# Side-chain variants of a nanobody against a Plasmodiidae apoptosis-related protein

The target was an apoptosis-related protein from Plasmodiidae, or possibly one domain of it: MNAERAEANSRLLELSKRNLENKTQKELEQKQKQEEQQEQRRIIMKSLLTPDAHARLSRIAIVKEEKARRIEDIIIRNSQMGLLHRKIDDEQLIKIIEQVSEKIYKKEPVIEIRRRKQFDDDDDFNEEDYT

The starting nanobody, numbered sequentially rather than by an antibody scheme, was: EVQLVESGGGLVQPGGSLRLSCAASGFTFILYSMSWVRQAPGKGLEWIGRITVLLSTKYNPSLESLVTISRDNSKNTLYLQMNSLRAEDTATYYCARTIPVGDWTDEVRMDYWGQGTTVTVSS

Predicted structure:
């Protein structure tokens, strides 16, 4: 076998092996990140819902995952806006489910970013406008 | 009472790295998105990025390769990792609690700010 050809073949094999290993490592990291985000979502839902409400939402998630995720996002958003003073009970969850069902195909979000610029001036400004 | 306290600022050489911390108290940290903002001397505020309650990050595109935002919810602490620092990264760095403005909008507001920590990058 020609020594130059054997060297070239060995180098090509090593490059192919490294590319496969890099793909596998990136896929593992993405999977771990997704699992961490899912676990965080479960922790947050448990803290915001009564046990009965949490059980109902969990049953919905088994059958209609995307609808359940949208309901969860609304609950999280309401918590961040200070609209929740206690855990959401089953009756309140049912009302949220109904509202999501009515609005699924009729509403698109309007992206508007605001942030405060000065402490003496109480204006709302979009944070990302300063990038 | 909501409090945000930044730390970890100081003098670094160009090309160096620095990790800033923001200790949060007075609210349920895990339920709020958090942002980092900086202000260079004599300049306006520059948004660095944010991390959501679901650990999703978004960055200012001009800084995306230089910074990483993370949070440790068990310590009520927000972090900013900065690498390959340059003189132009000299600024006061603030953390801020971030909330949505309305029901059906991606618009956000930073309602509480820390006092800031100063980073100086000098050769």
């Amino acid at each position: 076998m020609n020594a130059e050809r054997a060297e070239a073949n060995s180098r090509l094999l090593e490059l192919s092996k490294r590319n496969l290993e890099n793909k596998t490592q990136k896929e593992l990291e993405q999977k771990q990140k997704q699992e961490e985000q899912q676990e965080q979502r479960r922790i947050i839902m448990k803290s915001l819902l009564t046990p009965d409400a949490h059980a109902r939402l969990s049953r919905i998630a088994i059958v209609k995952e995307e609808k359940a995720r949208r309901i969860e996002d609304i609950i999280i958003r309401n918590s961040q806006m200070g609209l929740l003073h206690r855990k959401i009970d089953d009756e309140q969850l049912i009302k949220i489910i109904e509202q999501v069902s009515e609005k699924i195909y009729k509403k698109e979000p309007v992206i508007e970013i605001r942030r405060r610029k000065q402490f003496d001036d109480d204006d709302d400004f979009n944070e990302e406008d300063y990038t | 009472e909501v409090q945000l306290v930044e730390s970890g600022g100081g003098l670094v050489q160009p090309g160096g790295s620095l990790r800033l911390s923001c200790a949060a108290s007075g609210f349920t940290f895990i339920l709020y998105s958090m942002s980092w903002v900086r202000q260079a001397p004599g300049k306006g505020l520059e948004w660095i990025g944010r991390i959501t309650v679901l650990l999703s990050t978004k960055y200012n595109p001009s800084l995306e390769s230089l910074v990483t935002i993370s949070r440790d919810n068990s310590k009520n602490t927000l972090y900013l990792q900065m690498n390959s620092l340059r003189a132009e990264d000299t600024a006061t760095y603030y953390c801020a609690r971030t909330i949505p403005v309305g029901d059906w909008t991606d618009e956000v507001r930073m309602d509480y700010w820390g006092q800031g920590t100063t980073v100086t990058v000098s050769s």

All structures and effects on binding were computed, and only experiments could confirm them.

## CDR1 and the CDR3 backbone

In trial 1, the CDR1 mutation p.Ser35His gave a predicted loss of binding. Neither serine nor histidine made a lasting contact with the target. The nanobody shifted and its Lys58 gained a salt bridge to target Glu127, so the contacts did not explain the loss. The starting sequence remained the working design, the best so far and the basis for the next comparison.

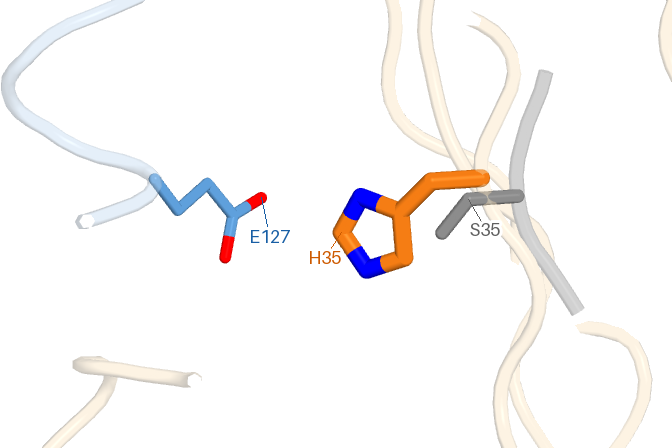
The p.Ser35His site, with the old side chain in gray, the new one in orange and target Glu127 in blue. These views use one predicted model apiece and draw its polar contacts as dashes; the text counts only contacts that most of the models share.

Trial 2, p.Asp106Gly in CDR3, was predicted to be neutral and was not kept. Neither residue engaged the target steadily. As the pose changed, binder Trp104 settled against target Arg77, while binder Asp103 and Thr105 lost their backbone hydrogen bonds to that arginine. These changes may have offset each other.

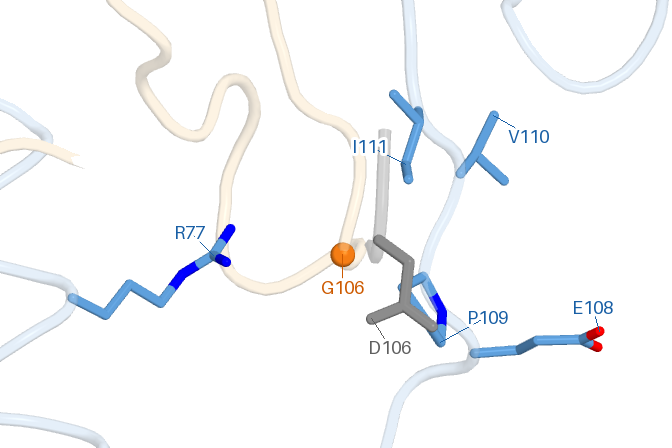
The p.Asp106Gly site with target Arg77 and Glu108 to Ile111.

Trial 3 introduced p.Ile30Trp in CDR1, with no appreciable predicted change. Isoleucine had only grazed target Gln40, Ile43 and Ile44, whereas the larger indole lay against Ile44 and Ser47. Binder Leu31 gained contacts with target Ser79 and Gln80, but CDR3 gave up packing on target Met81 and a hydrogen bond to Arg77. One loop apparently profited at the other's expense, and Ile30 stayed.

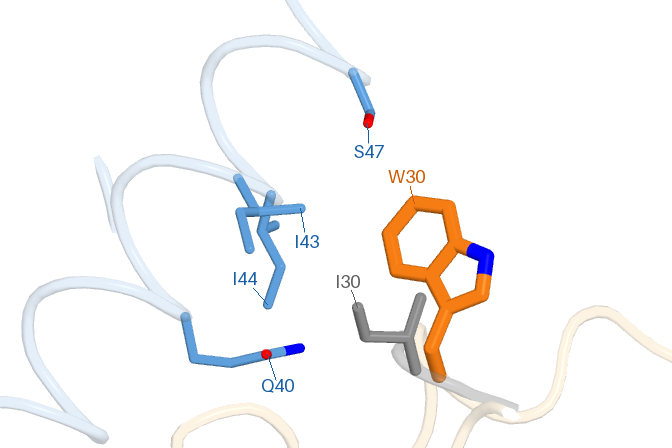
The p.Ile30Trp site with target Gln40, Ile43, Ile44 and Ser47.

The CDR3 mutation p.Trp104Asp, in trial 4, was also predicted to be neutral. Tryptophan had made only glancing contact with target Arg77 and Pro109, so there was probably little packing to lose. Asp104 formed a backbone hydrogen bond to target Arg77 as binder Thr105 lost its own. The working design was unchanged.

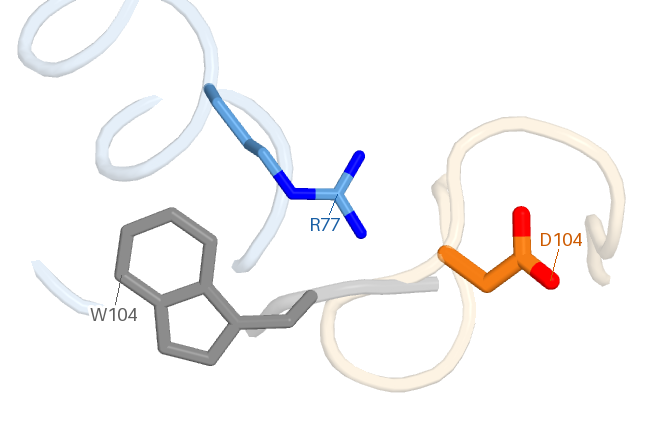
The p.Trp104Asp site with target Arg77, the old binder superimposed on the new pose.

In trial 5, p.Ser35Arg left predicted binding about the same and was set aside. Arginine, like serine, found no steady partner, and binder Asp103 lost its backbone hydrogen bond to target Arg77. Since this long side chain was tolerated, size alone seemed an unlikely reason for the earlier result with histidine.

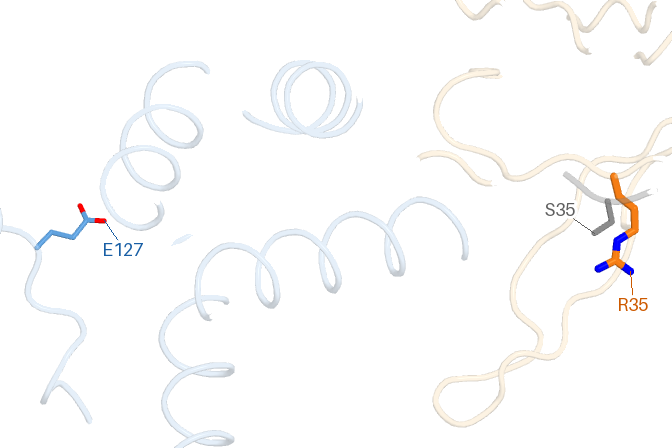
The p.Ser35Arg site with target Glu127.

## The target helix around Ile76 and Arg77

Trial 6, p.Leu54Lys in CDR2, was predicted to be strongly deleterious. Leucine had rested against target Arg41 and Ile76, but the lysine variant could not be placed on the target with confidence. A positive charge beside an arginine and a nonpolar isoleucine would plausibly be unfavorable, although no reliable structure supported this reading. Leucine was retained.

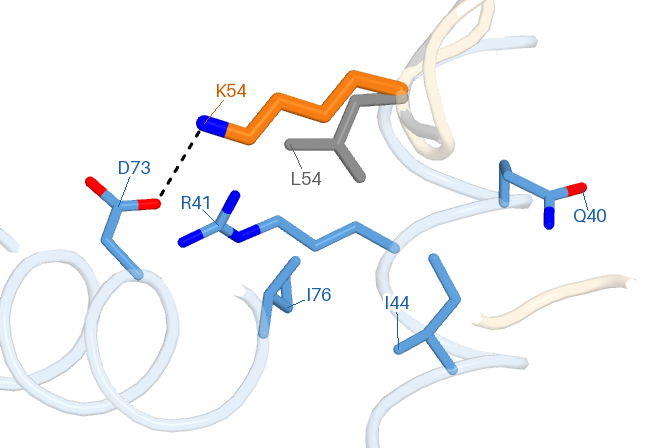
The p.Leu54Lys site with target Gln40, Arg41, Ile44, Asp73 and Ile76.

Trial 7, p.Asp103Ile in CDR3, produced a large predicted gain. Aspartate had offered only a backbone hydrogen bond to target Arg77. Isoleucine preserved that bond and nestled among target Ile74, Arg77, Asn78, Met81 and Leu83. This largely nonpolar patch probably suited a branched hydrocarbon better than a carboxylate, which is costly to strip of water.

The pose also moved. Binder Leu31 and Leu55 gained backbone hydrogen bonds to target Gln80 and Gln37, respectively, and binder Val53 met target Ile76, while binder Gly102 lost its bond to target Arg77. This variant became the working design.

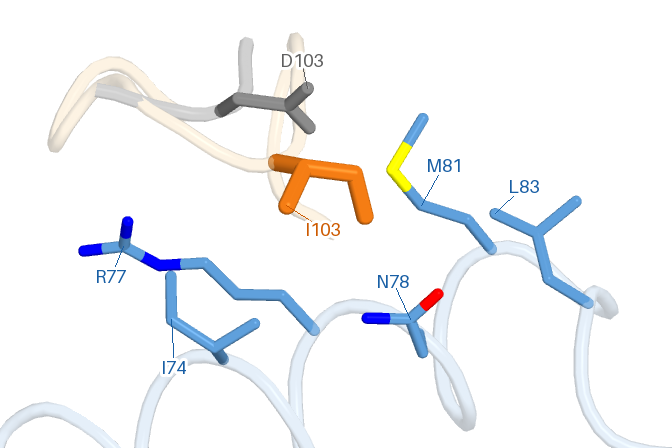
The p.Asp103Ile site with target Ile74, Arg77, Asn78, Met81 and Leu83.

## The loops facing target Gln80 and Ile74

Trial 8 combined p.Leu31His with p.Asp106Gly and gave a large predicted loss. His31 kept the backbone hydrogen bond to target Gln80 but lacked leucine's packing against Ile44. In this working design, Asp106 formed a salt bridge with target Arg77, which glycine could not replace. Binder Ile30 and Val53 also lost contacts with target Gln40, and Ile103 its packing on target Arg77. The pair was discarded. Either mutation could have been responsible, since p.Asp106Gly had been neutral only where there was no salt bridge to break.

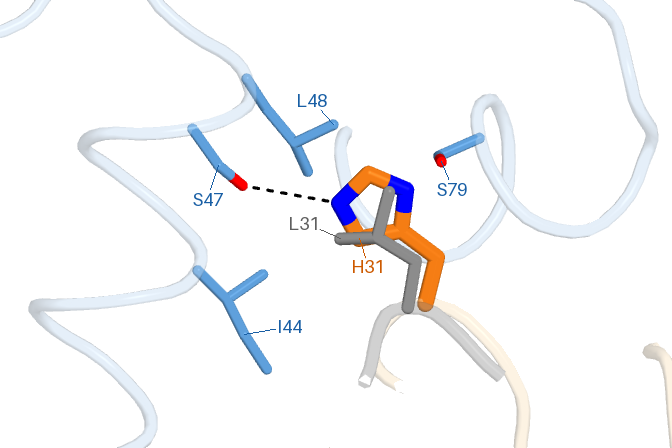
The p.Leu31His site with target Ile44, Ser47, Leu48 and Ser79.

For p.Tyr32Asn in CDR1, trial 9, the prediction was neutral. The tyrosine ring had leaned on target Gln80, which the shorter asparagine scarcely reached. Packing was also lost between binder Ile30 and target Gln40, and between binder Ile103 and target Arg77 and Met81. Why this cost so little was unclear. Tyr32 remained.

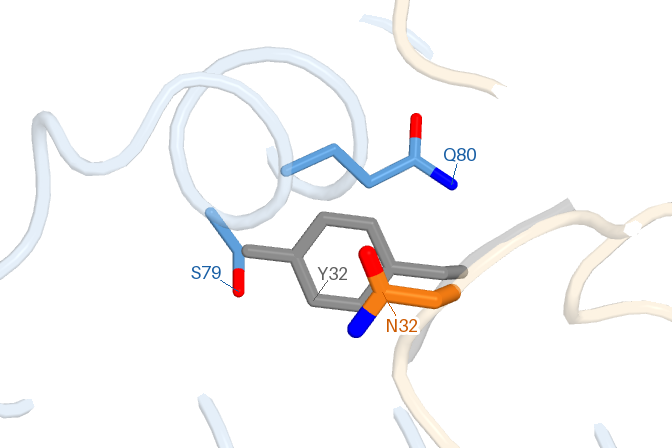
The p.Tyr32Asn site with target Ser79 and Gln80.

Trial 10 applied p.Trp104Asp to the Ile103 design, where it was predicted to be deleterious. Here the indole lay against target Ile74, Gln99, Val100 and Lys103, whereas aspartate merely brushed Lys103. New hydrogen bonds from binder Ser33 and Gly102 accompanied lost contacts at Ile30, Leu31 and Val53. Tryptophan was kept. The contrast with trial 4 suggested that it mattered only once it had a surface to cover.

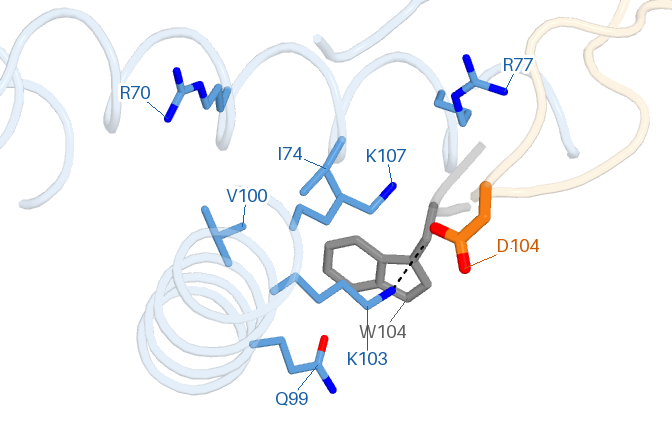
The p.Trp104Asp site with target residues including Ile74, Gln99, Val100 and Lys103.

In trial 11, the CDR2 mutation p.Val53Ala was predicted to be beneficial. Valine had packed against target Ile76 and made a backbone hydrogen bond to Gln40, while alanine only skimmed Gln40, Ile44 and Gln80. The smaller side chain may have eased crowding, but the contacts themselves did not account for the gain. Ala53 joined Ile103 in the working design.

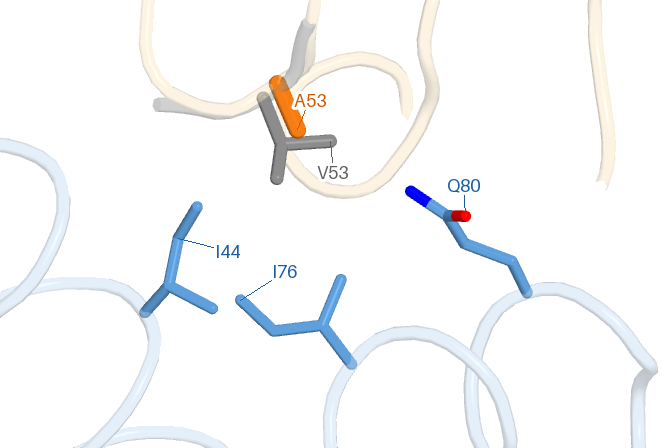
The p.Val53Ala site with target Ile44, Ile76 and Gln80.

Pairing p.Trp104Gly with p.Val108Tyr in trial 12 led to a predicted loss. Glycine left the tryptophan's patch uncovered, and binder Ile103 drew away from target Ile74, Asn78 and Leu83. Position 108 exchanged a marginal contact with target Asp123 for equally marginal ones with Arg77, Phe125 and Asn126. Removal of the indole was a plausible cause, given trial 10, but the effects were not separated. Neither mutation was kept.

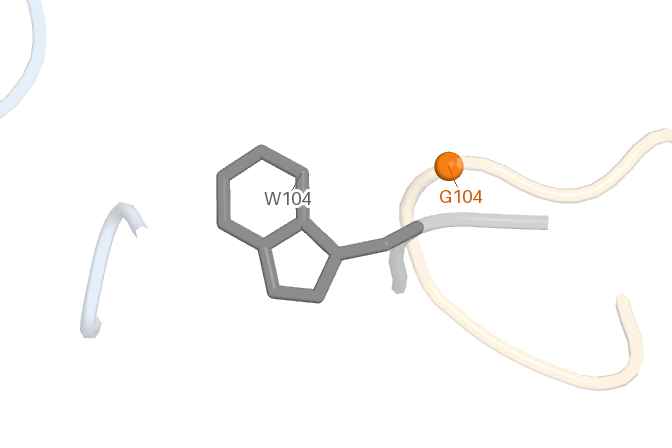
The p.Trp104Gly site, with the old binder superimposed on the new pose and no target residue near enough to draw.

## CDR2 and the target helix around Arg41

Trial 13 joined p.Leu54Phe with p.Ser56Tyr, for a predicted gain. Phenylalanine kept leucine's contacts with target Arg41 and Ile76 and extended to Ile44 and Met45, nonpolar partners well suited to an aromatic ring. Tyr56 lay against target Gln37, which serine had hardly reached. Both mutations entered the working design, although this comparison alone could not divide the credit.

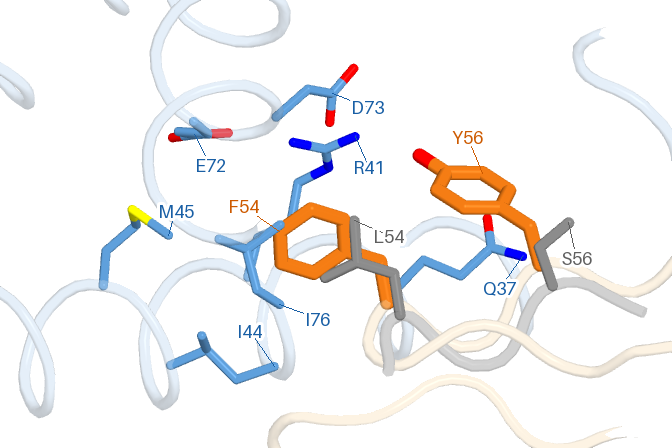
The p.Leu54Phe and p.Ser56Tyr sites with target residues including Gln37, Arg41, Ile44, Met45 and Ile76.

The reversion p.Tyr56Ser, trial 14, was predicted to be neutral. Contact with target Gln37 became slight again, at no evident cost. Because this variant still carried Phe54, it pointed to phenylalanine as the main source of the preceding gain. The working design kept Tyr56.

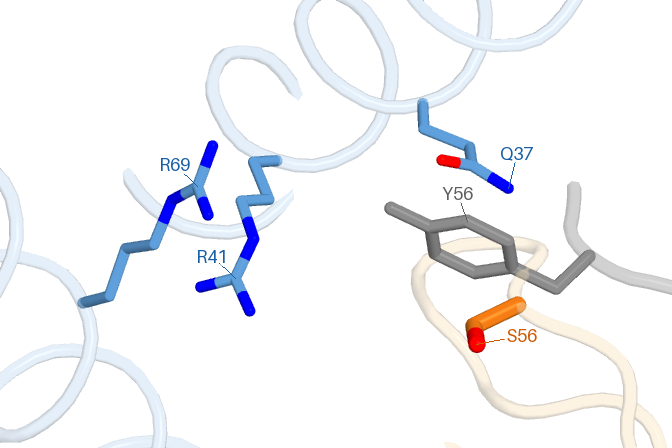
The p.Tyr56Ser site with target Gln37, Arg41 and Arg69.

In trial 15, p.Tyr56Phe likewise made little predicted difference and was not adopted. Either ring rested on target Gln37, so the hydroxyl appeared dispensable, as might be expected where even serine was tolerated.

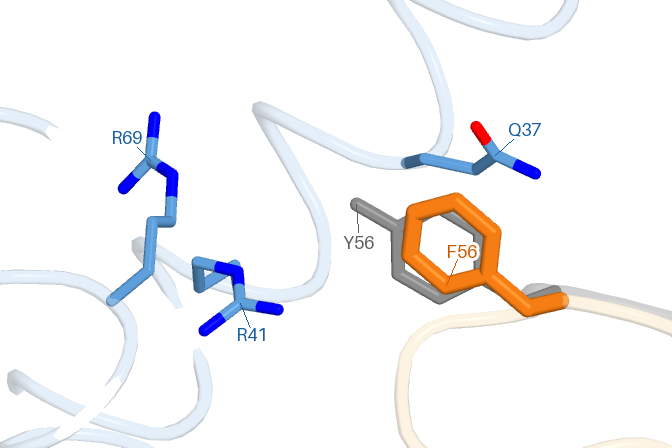
The p.Tyr56Phe site with target Gln37, Arg41 and Arg69.

## CDR3 and its neighbors around target Arg77

Together, p.Ala53Pro and p.Pro100Arg in trial 16 were predicted to be strongly deleterious. Position 53 stayed in only light contact with the target. Pro100 had fitted against target Arg77, Gln80 and Met81. Arginine instead formed a salt bridge with target Asp73 and a backbone hydrogen bond to Arg77, but approached the like charge of Arg70. Binder Leu31 lost its packing on target Ile44, and binder Ile103 lost contacts with target Arg77 and Asn78. Repulsion, lost packing or a proline-constrained CDR2 could each have contributed, and the pair was rejected.

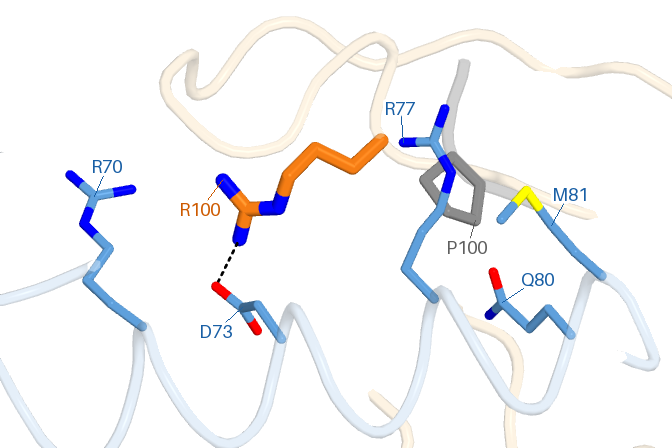
The p.Pro100Arg site with target Arg70, Asp73, Arg77, Gln80 and Met81.

Trial 17, p.Trp104Leu with p.Thr105Tyr, gave a predicted loss. Although hydrophobic, leucine did not take over tryptophan's contacts with target Ile74, Gln99, Val100 and Lys103. Tyrosine lacked threonine's backbone hydrogen bond to target Arg77. Binder Gly102 gained such a bond, but Ile103 lost its hold on target Ile74 and Arg77. Neither mutation could be blamed alone, and neither was carried forward.

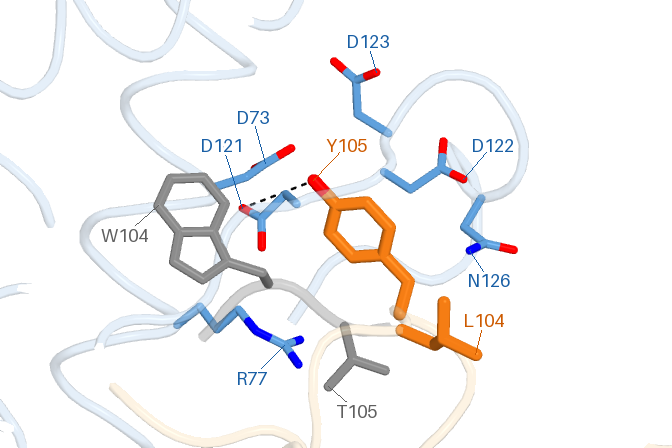
The p.Trp104Leu and p.Thr105Tyr sites with target residues including Asp73 and Arg77, the old binder superimposed on the new pose.

## The interface as a whole

The best design carried p.Val53Ala, p.Leu54Phe, p.Ser56Tyr and p.Asp103Ile. It showed a large predicted gain over the start, with a confidently modelled interface. Its sequence was: EVQLVESGGGLVQPGGSLRLSCAASGFTFILYSMSWVRQAPGKGLEWIGRITAFLYTKYNPSLESLVTISRDNSKNTLYLQMNSLRAEDTATYYCARTIPVGIWTDEVRMDYWGQGTTVTVSS

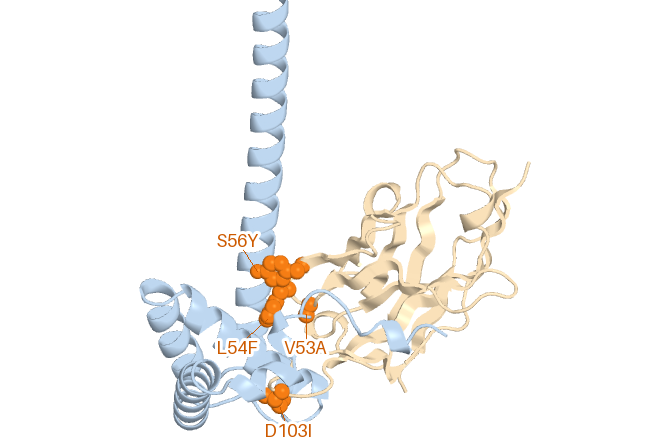
The final complex, with the target in pale blue, the binder in pale orange and the side chains that differ from the start as orange spheres.

The predictions favored nonpolar side chains shaped to the target's helices. In CDR3, they preferred isoleucine to aspartate at position 103, against target Ile74, Met81 and Leu83. With Ile103 present, every variant that gave up the broad ring of Trp104 fared worse. In CDR2, they favored a small residue at 53 and phenylalanine at 54, spanning target Arg41, Ile44, Met45 and Ile76. Position 56 accepted serine or an aromatic ring.

Around this core, binder Leu31 covered target Ile44 and Leu48, while binder Pro100, Thr105 and Asp106 held target Arg77 through packing, a backbone hydrogen bond and a salt bridge, respectively. These residues seemed worth preserving, although the evidence came from paired mutations. The predictions argued against lysine at 54 and histidine at 35, and more generally against trading well-fitted nonpolar side chains for charged ones, even when a new salt bridge formed.